Substitutions in a minibinder against an antitoxin domain

The target, an antitoxin Xre/MbcA/ParS-like toxin-binding domain-containing protein: MNGQPINDQAWAAIRTEFTLPTLQQVRRRLSELMEDPEPVMRQLVRVFIDDGTFCPGFQFLPGGQLHPQVIELFGHALELDIPHNYFTLWMVTPSRALAGDRPVDHLKGDPAPLLRALESYRWR

The starting design, a 67-residue minibinder: SIADMTYEQAMAKLKKILAEAAKLPKTDQEFATLESHQNKYKNAKTEEEAQTTLFLLVFHHDHLLDQ

Predicted structure:
């Protein structure tokens, strides 16, 4: 079983704090900032809500580059078979493994605690 | 220098986005998103934080336009 459905309040909170652009909106802005957006587009963290595909805003740096720790964590999440939507939820959910902090609030620090917290994540 | 010009350019872009967004129909949540990011921009401790917040405001403006 791949876990419980993520409620609309969780998506609304992510949109309010980080924005939640569509793939099309992201491609449009990256195309203004770089000659070929497709290498960046291929690495995007995506979430799937109803009929749409969205990109959580916490992954972006100025100039349209992706946050390397977010992309590294996402790569590990995929290796652990964590679904895309639950990875994004994990990023914004307070965790005991992080002393009550959210993963998104640890992106400037040592990545090792984040990797351990991700490995302990029970998304079901 | 380049840093000063980047800051001035960023402030002009922010002002333009906020002025345009003020004219668009918005739910209470969409308005809260604008206020949240405007406050984050004003309270940013580094240029990187300010520029990231501005980039996210561009996406929210796109959301308001594309509804």
């Amino acid at each position: 079983m791949n876990g419980q459905p993520i409620n609309d309040q969780a998506w609304a909170a992510i949109r309010t704090e980080f924005t939640l652009p569509t793939l099309q909106q992201v491609r449009r802005r990256l195309s203004e900032l770089m000659e070929d957006p497709e290498p960046v587009m291929r690495q995007l963290v995506r979430v799937f809500i109803d009929d749409g595909t969205f990109c959580p805003g916490f992954q972006f740096l100025p100039g349209g580059q992706l946050h390397p720790q977010v992309i590294e964590l996402f790569g590990h999440a995929l290796e652990l078979d964590i679904p895309h939507n639950y990875f994004t939820l994990w990023m914004v959910t307070p965790s005991r493994a992080l002393a009550g902090d959210r993963p998104v609030d640890h992106l400037k620090g040592d990545p090792a605690p984040l990797l351990r917290a991700l490995e302990s994540y029970r998304w079901r | 220098s380049i840093a000063d010009m980047t800051y001035e350019q960023a402030m002009a872009k922010l002002k333009k986005i906020l002025a345009e967004a003020a004219k668009l129909p918005k739910t209470d949540q969409e308005f809260a998103t604008l206020e949240s990011h405007q406050n984050k921009y004003k309270n940013a401790k580094t240029e990187e934080e300010a520029q990231t917040t501005l980039f996210l405001l561009v996406f929210h403006h796109d959301h308001l336009l594309d509804q």

The site on the target includes a helical stretch from A12 to F18, the loop residues T19 and P21, a helical face bearing Q25, V26, R28, R29 and L33, and a patch from G57 to G64, with K108 nearby. The binder meets it mainly through helices 2 and 3. All structures and binding effects described here are computed, not measured in a laboratory.

Each candidate is made from the working design, the best so far, and compared with it.

1. What does H60F do in binder helix 3? Result: predicted affinity increases greatly. Both side chains only graze target T19. Elsewhere, binder F55 gains contact with target P62, while binder H37 loses its contacts with target E17 and F18. A more hydrophobic ring may help seat the helix, though its own contacts do not explain the gain. H60F is carried forward.

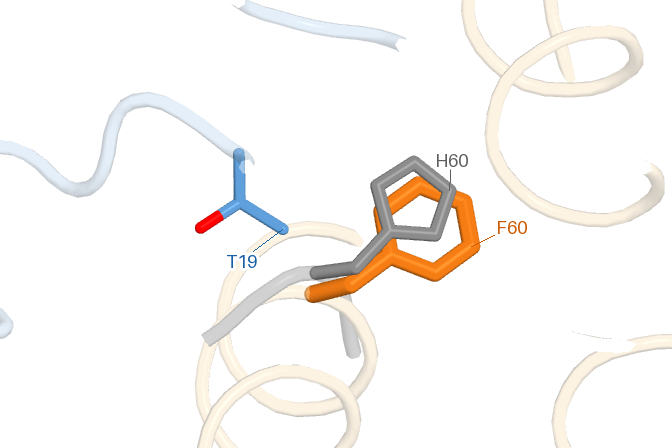
H60F beside target T19, with the old side chain gray, the new one orange and target residues blue. Each close-up shows one of several predicted models, with close polar atoms joined by dashes; the text counts only contacts that most of the models share.

2. How does Q29F, in binder helix 2, fare? Result: it comes out far behind in the prediction. The glutamine hydrogen-bonds to target T16 and the backbone of A12, and rests against A12 and R15. Phenylalanine keeps only the packing against A12. Its ring cannot replace the amide's hydrogen bonds, which probably accounts for the loss.

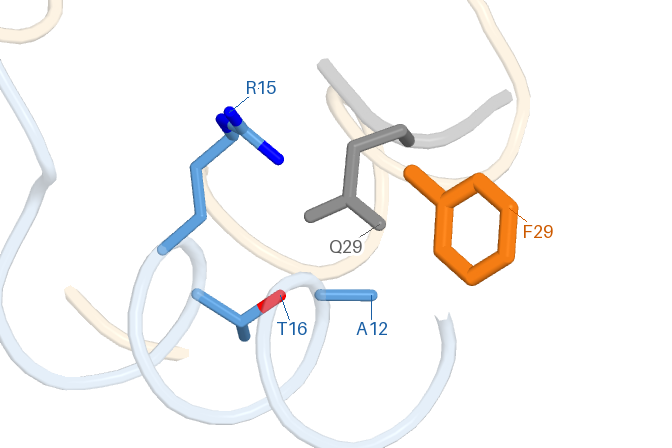
Q29F with target A12, R15 and T16.

3. What follows from A3L, in the binder's opening loop? Result: predicted affinity decreases sharply. Alanine touches target P62, and leucine reaches G63 as well. However, binder F55 loses contact with target P62, and binder D62 loses its salt bridge to target R29. The extra bulk may disturb how helix 3 sits.

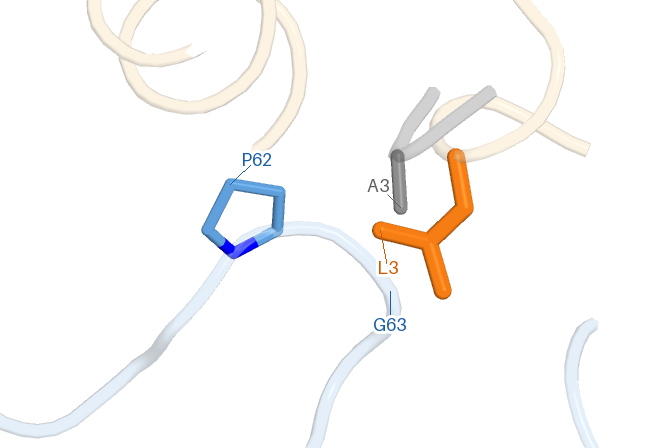
A3L with target P62 and G63.

4. What is the effect of K40Q in binder helix 2? Result: the candidate comes out ahead in the prediction. Lysine and glutamine both hydrogen-bond to the backbone of target E17, so that bond needs no positive charge. Binder F55 gains packing and a backbone hydrogen bond with target R29, while binder D62 loses its salt bridge to that arginine and binder D66 its hydrogen bond to target Q25. These trades give no clear cause. K40Q is carried forward.

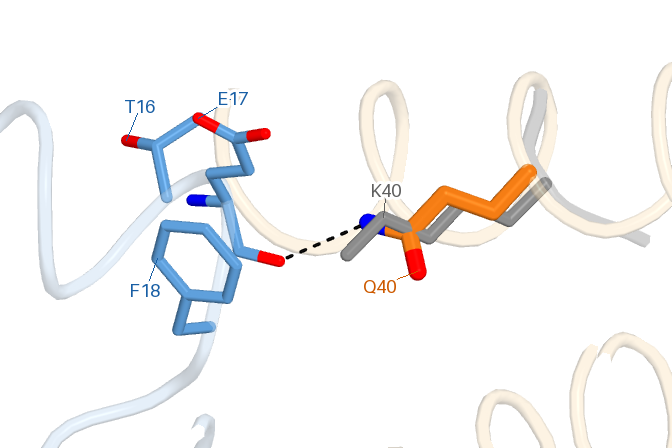
K40Q with target T16, E17 and F18.

5. What happens with H37L/L56Y, in binder helices 2 and 3? Result: predicted affinity increases. Histidine 37 only brushes target T19, and its replacement has no lasting target contact. At binder position 56, tyrosine keeps leucine's contacts with target F18 and G57 and adds F58. Binder T33 gains a hydrogen bond to the backbone of target R15, the D62 and D66 bonds lost in candidate 4 return, and binder F55 leaves target R29. This candidate alone cannot apportion the credit. Both substitutions join the working design.

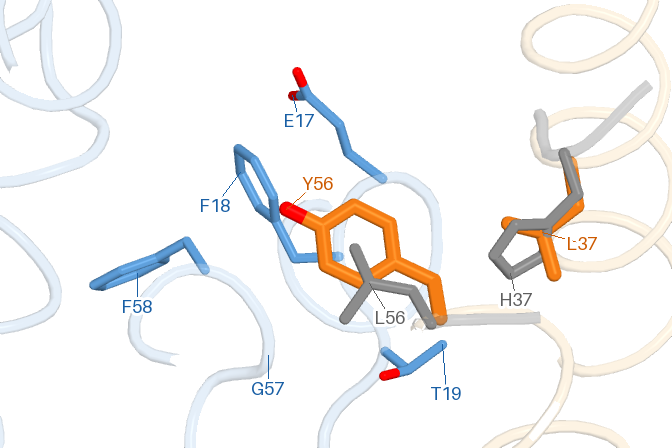
H37L/L56Y with target E17, F18, T19, G57 and F58.

6. How does S36N, in binder helix 2, compare? Result: it comes out behind in the prediction. Serine lies against target T16 and hydrogen-bonds to its backbone. Asparagine keeps the packing but not the bond, and binder T33 loses its bond to target R15. A small hydroxyl side chain seems to suit this close approach to the target's main chain.

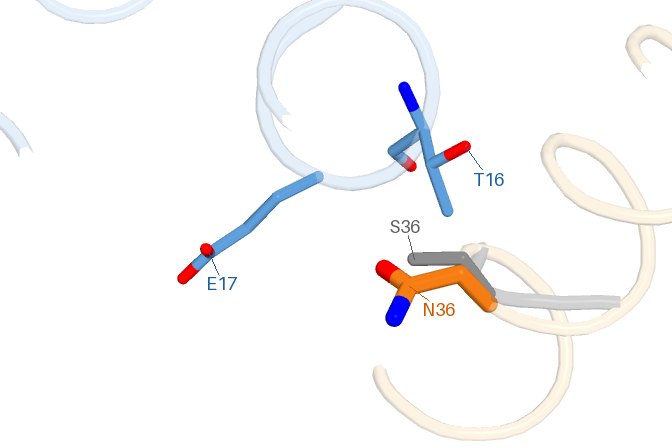
S36N with target T16 and E17.

7. What does T52W do in binder helix 3? Result: predicted affinity decreases by a wide margin. Threonine hardly reaches target P62, whereas tryptophan lies against P62 and H67. The hydrogen bond from binder T33 to target R15 disappears. The large ring may shift the binder at a cost that its added contact cannot repay.

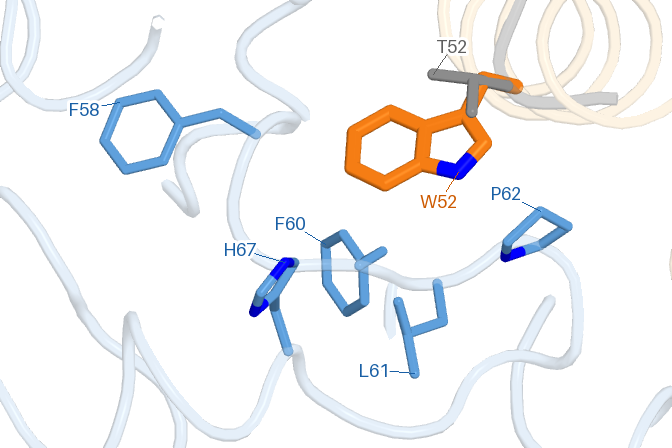
T52W with target F58, F60, L61, P62 and H67.

8. What comes of D62W in binder helix 3? Result: the prediction puts it far behind. Aspartate forms a salt bridge with target R29. Tryptophan instead rests against target R28, R29 and E32, and binder D66 loses its hydrogen bond to target Q25. An acid probably complements these neighboring arginines better than a bulky neutral ring does.

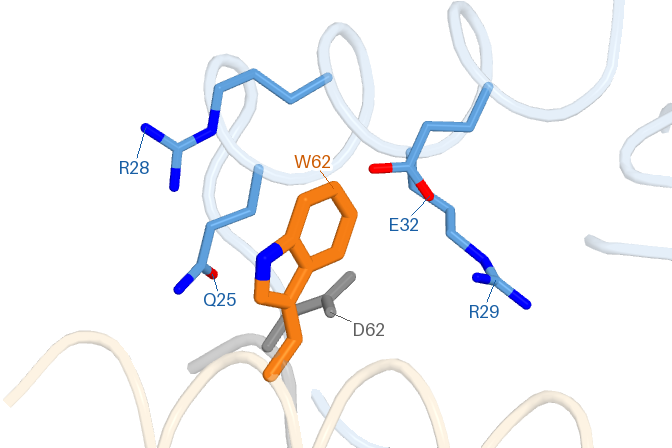
D62W with target Q25, R28, R29 and E32.

9. How does T52I fare in binder helix 3? Result: predicted affinity decreases. Isoleucine turns threonine's faint contact into packing against target L61 and P62, but binder Y56 loses contact with target F58. Together with T52W, this suggests that a larger, more hydrophobic residue here unsettles the surrounding fit.

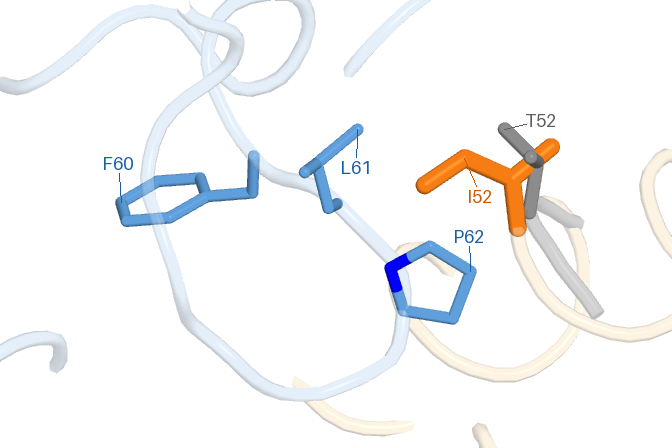
T52I with target F60, L61 and P62.

10. What is the effect of F55Y/D62R, both in binder helix 3? Result: the candidate comes out far behind in the prediction. In the working design, F55 nestles against target L33, F60, P62 and G64, and D62 pairs with target R29. The candidate cannot be placed reliably on the target, so its contacts are unknown. A hydroxyl in a nonpolar pocket and a positive charge facing arginines could each be costly, but their effects cannot be separated.

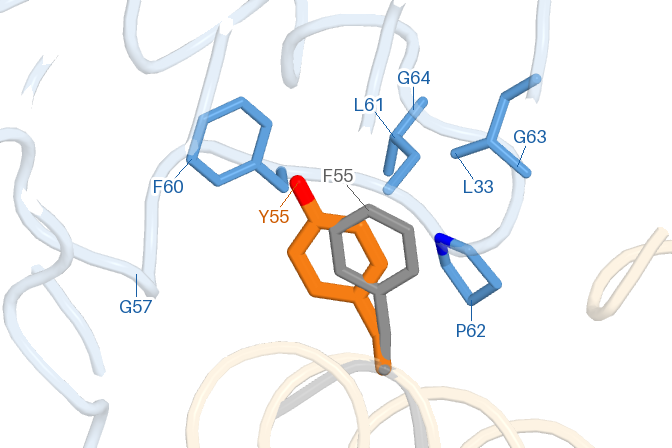
F55Y, laid onto the earlier design's pose, with target L33, G57 and F60 through G64.

11. What follows from Q40E/F55M, in binder helices 2 and 3? Result: there is a large decrease in predicted affinity. Glutamate at 40 loses the hydrogen bond to the backbone of target E17, plausibly because it cannot donate one as lysine and glutamine can. Methionine at 55 touches the same target residues as phenylalanine, though a flexible chain may fill the pocket less well. Either substitution could be responsible.

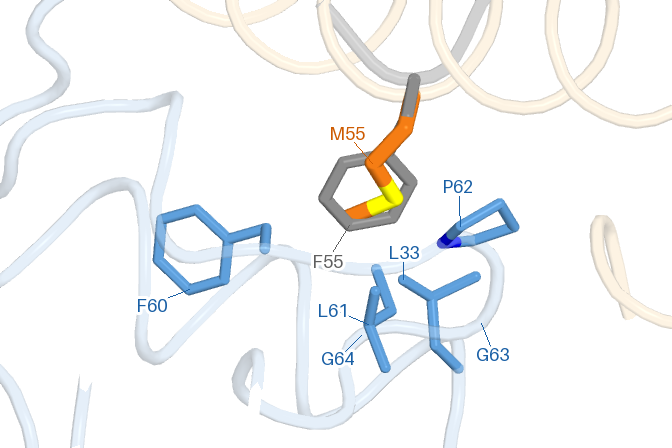
F55M with target L33 and F60 through G64.

12. How does S36T/D62Q, in binder helices 2 and 3, compare? Result: it lands far behind in the prediction. Threonine still touches target T16 but, despite its hydroxyl, loses serine's backbone hydrogen bond. Glutamine at 62 lies against target R28 in place of the salt bridge to R29. Binder Q29 and T33 also lose their contacts with target R15. Both substitutions remove a polar interaction, and neither can be singled out.

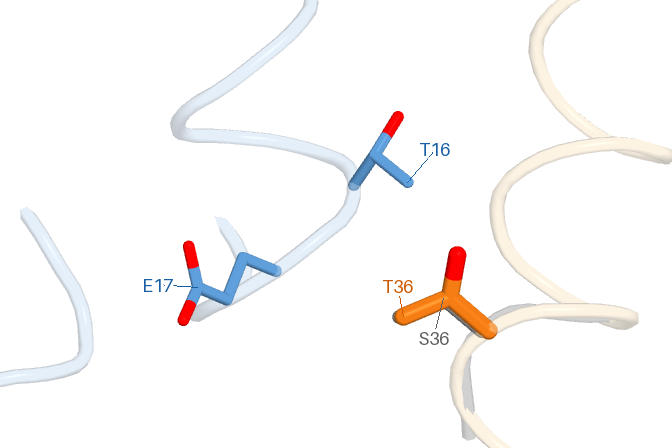
S36T with target T16 and E17.

13. What happens with Y56L/V58G in binder helix 3? Result: predicted affinity is essentially unchanged. Leucine keeps target F18 and G57 but gives up F58, and glycine loses most of valine's contact with target R29. Binder F55 picks up packing and a backbone hydrogen bond with that arginine, perhaps offsetting the loss of the bonds from binder D62 to target R29 and binder D66 to target Q25. The working design stays as it is.

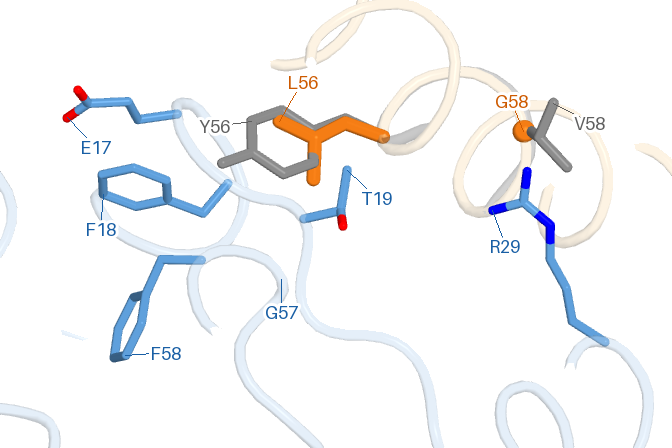
Y56L/V58G with target E17, F18, T19, R29, G57 and F58.

14. What does Y56K do in binder helix 3? Result: predicted affinity decreases steeply. Lysine still touches target F18 and adds a hydrogen bond to the backbone of E17, but loses tyrosine's contacts with G57 and F58. Binder T33 also loses its bond to target R15. A charged side chain appears to be a poor match for this largely nonpolar surface.

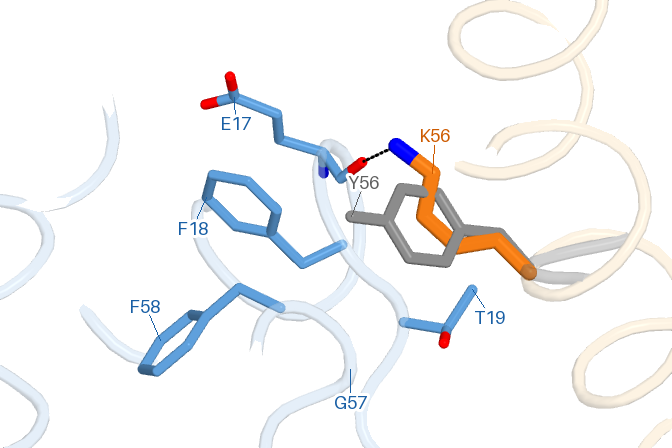
Y56K with target E17, F18, T19, G57 and F58.

15. How does Y56L, in binder helix 3, fare alone? Result: it comes out about level in the prediction and is not adopted. Leucine covers target F18 and G57 without reaching F58, and the contacts around target R29 shift much as in candidate 13. The tyrosine thus seems dispensable, which points to H37L as the main source of candidate 5's gain, although that leucine has no steady hold on the target. The similar outcome of candidate 13 also suggests that V58G costs little.

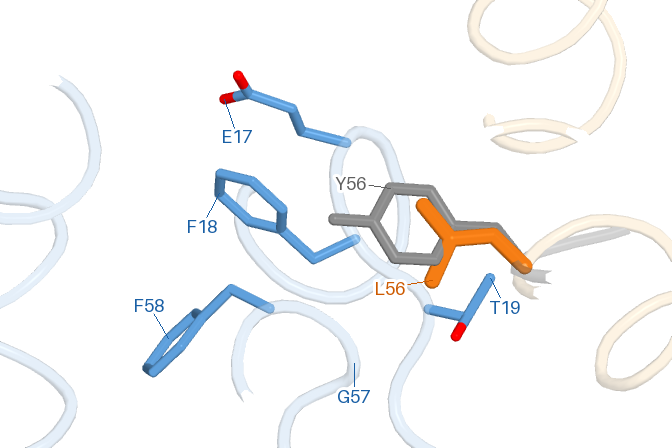
Y56L with target E17, F18, T19, G57 and F58.

16. What is the effect of S1I at the binder's N-terminus? Result: the prediction places it behind. Serine grazes target G63, and isoleucine grazes target L33 instead. No other contacts change, so they leave the loss unexplained.

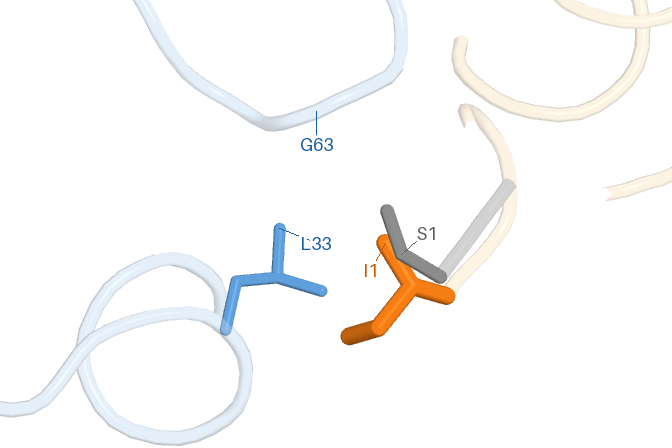
S1I with target L33 and G63.

17. What comes of A32N/F59L, in binder helices 2 and 3? Result: predicted affinity stays about the same. Alanine and asparagine at 32 both only skim target T16. Leucine at 59 keeps phenylalanine's contacts with target P21, R29 and F60 but loses V26. A smaller hydrophobic residue seems adequate, at least in this pairing. Neither substitution is kept.

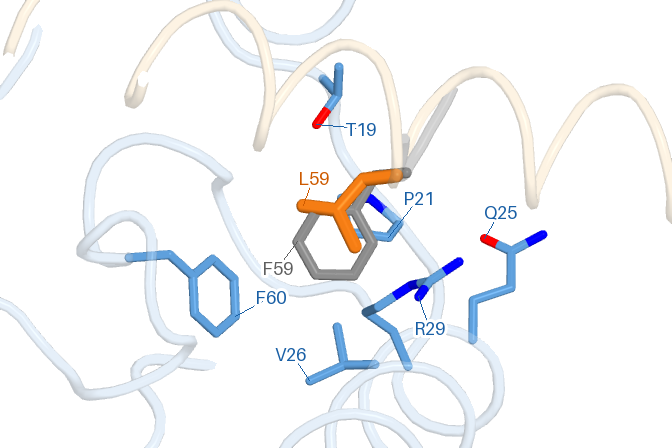
F59L with target T19, P21, Q25, V26, R29 and F60.

The best design overall is candidate 5, carrying H37L/K40Q/L56Y/H60F. It comes out far ahead of the start in the prediction, with a confidently modelled interface.

Its sequence: SIADMTYEQAMAKLKKILAEAAKLPKTDQEFATLESLQNQYKNAKTEEEAQTTLFYLVFFHDHLLDQ

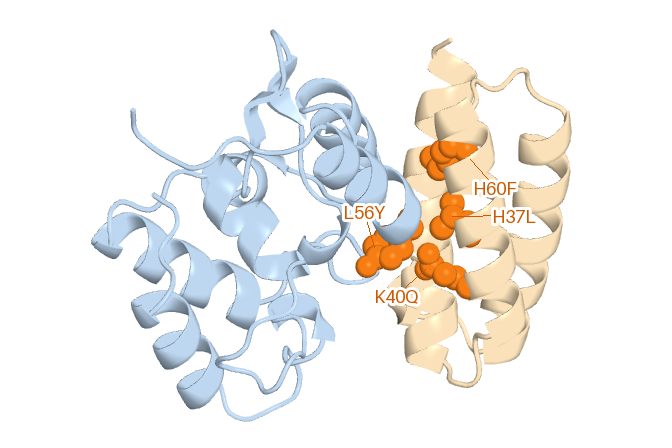
The final complex, with the target pale blue, the binder pale orange and side chains that differ from the start as orange spheres.

What does this target want from a binder? Along helix 2, the predictions favor hydrogen-bond donors facing the target's A12 to E17 stretch, largely its backbone: glutamine at binder positions 29 and 40 and serine at 36, with T33 adding a bond in the final model.

Along helix 3, they favor a hydrophobic center. Binder F55 sits against target L33, F60, P62 and G64, although it was never varied alone. Position 56 takes tyrosine or leucine over target F18 and G57, and position 59 takes phenylalanine, or apparently leucine, against target P21, R29 and F60. Acids flank this center in the final model, with binder D62 and D66 facing target R29 and R28, and binder E48 facing target K108. Every candidate that replaces D62 falls far behind, though its salt bridge can lapse without a predicted penalty.

The predictions also favor phenylalanine at binder position 60 and leucine at 37 over histidine, despite little direct target contact. They disfavor added hydrophobic bulk at binder positions 1, 3 and 52, lysine at 56, and substitutions that give up the hydrogen bonds of helix 2.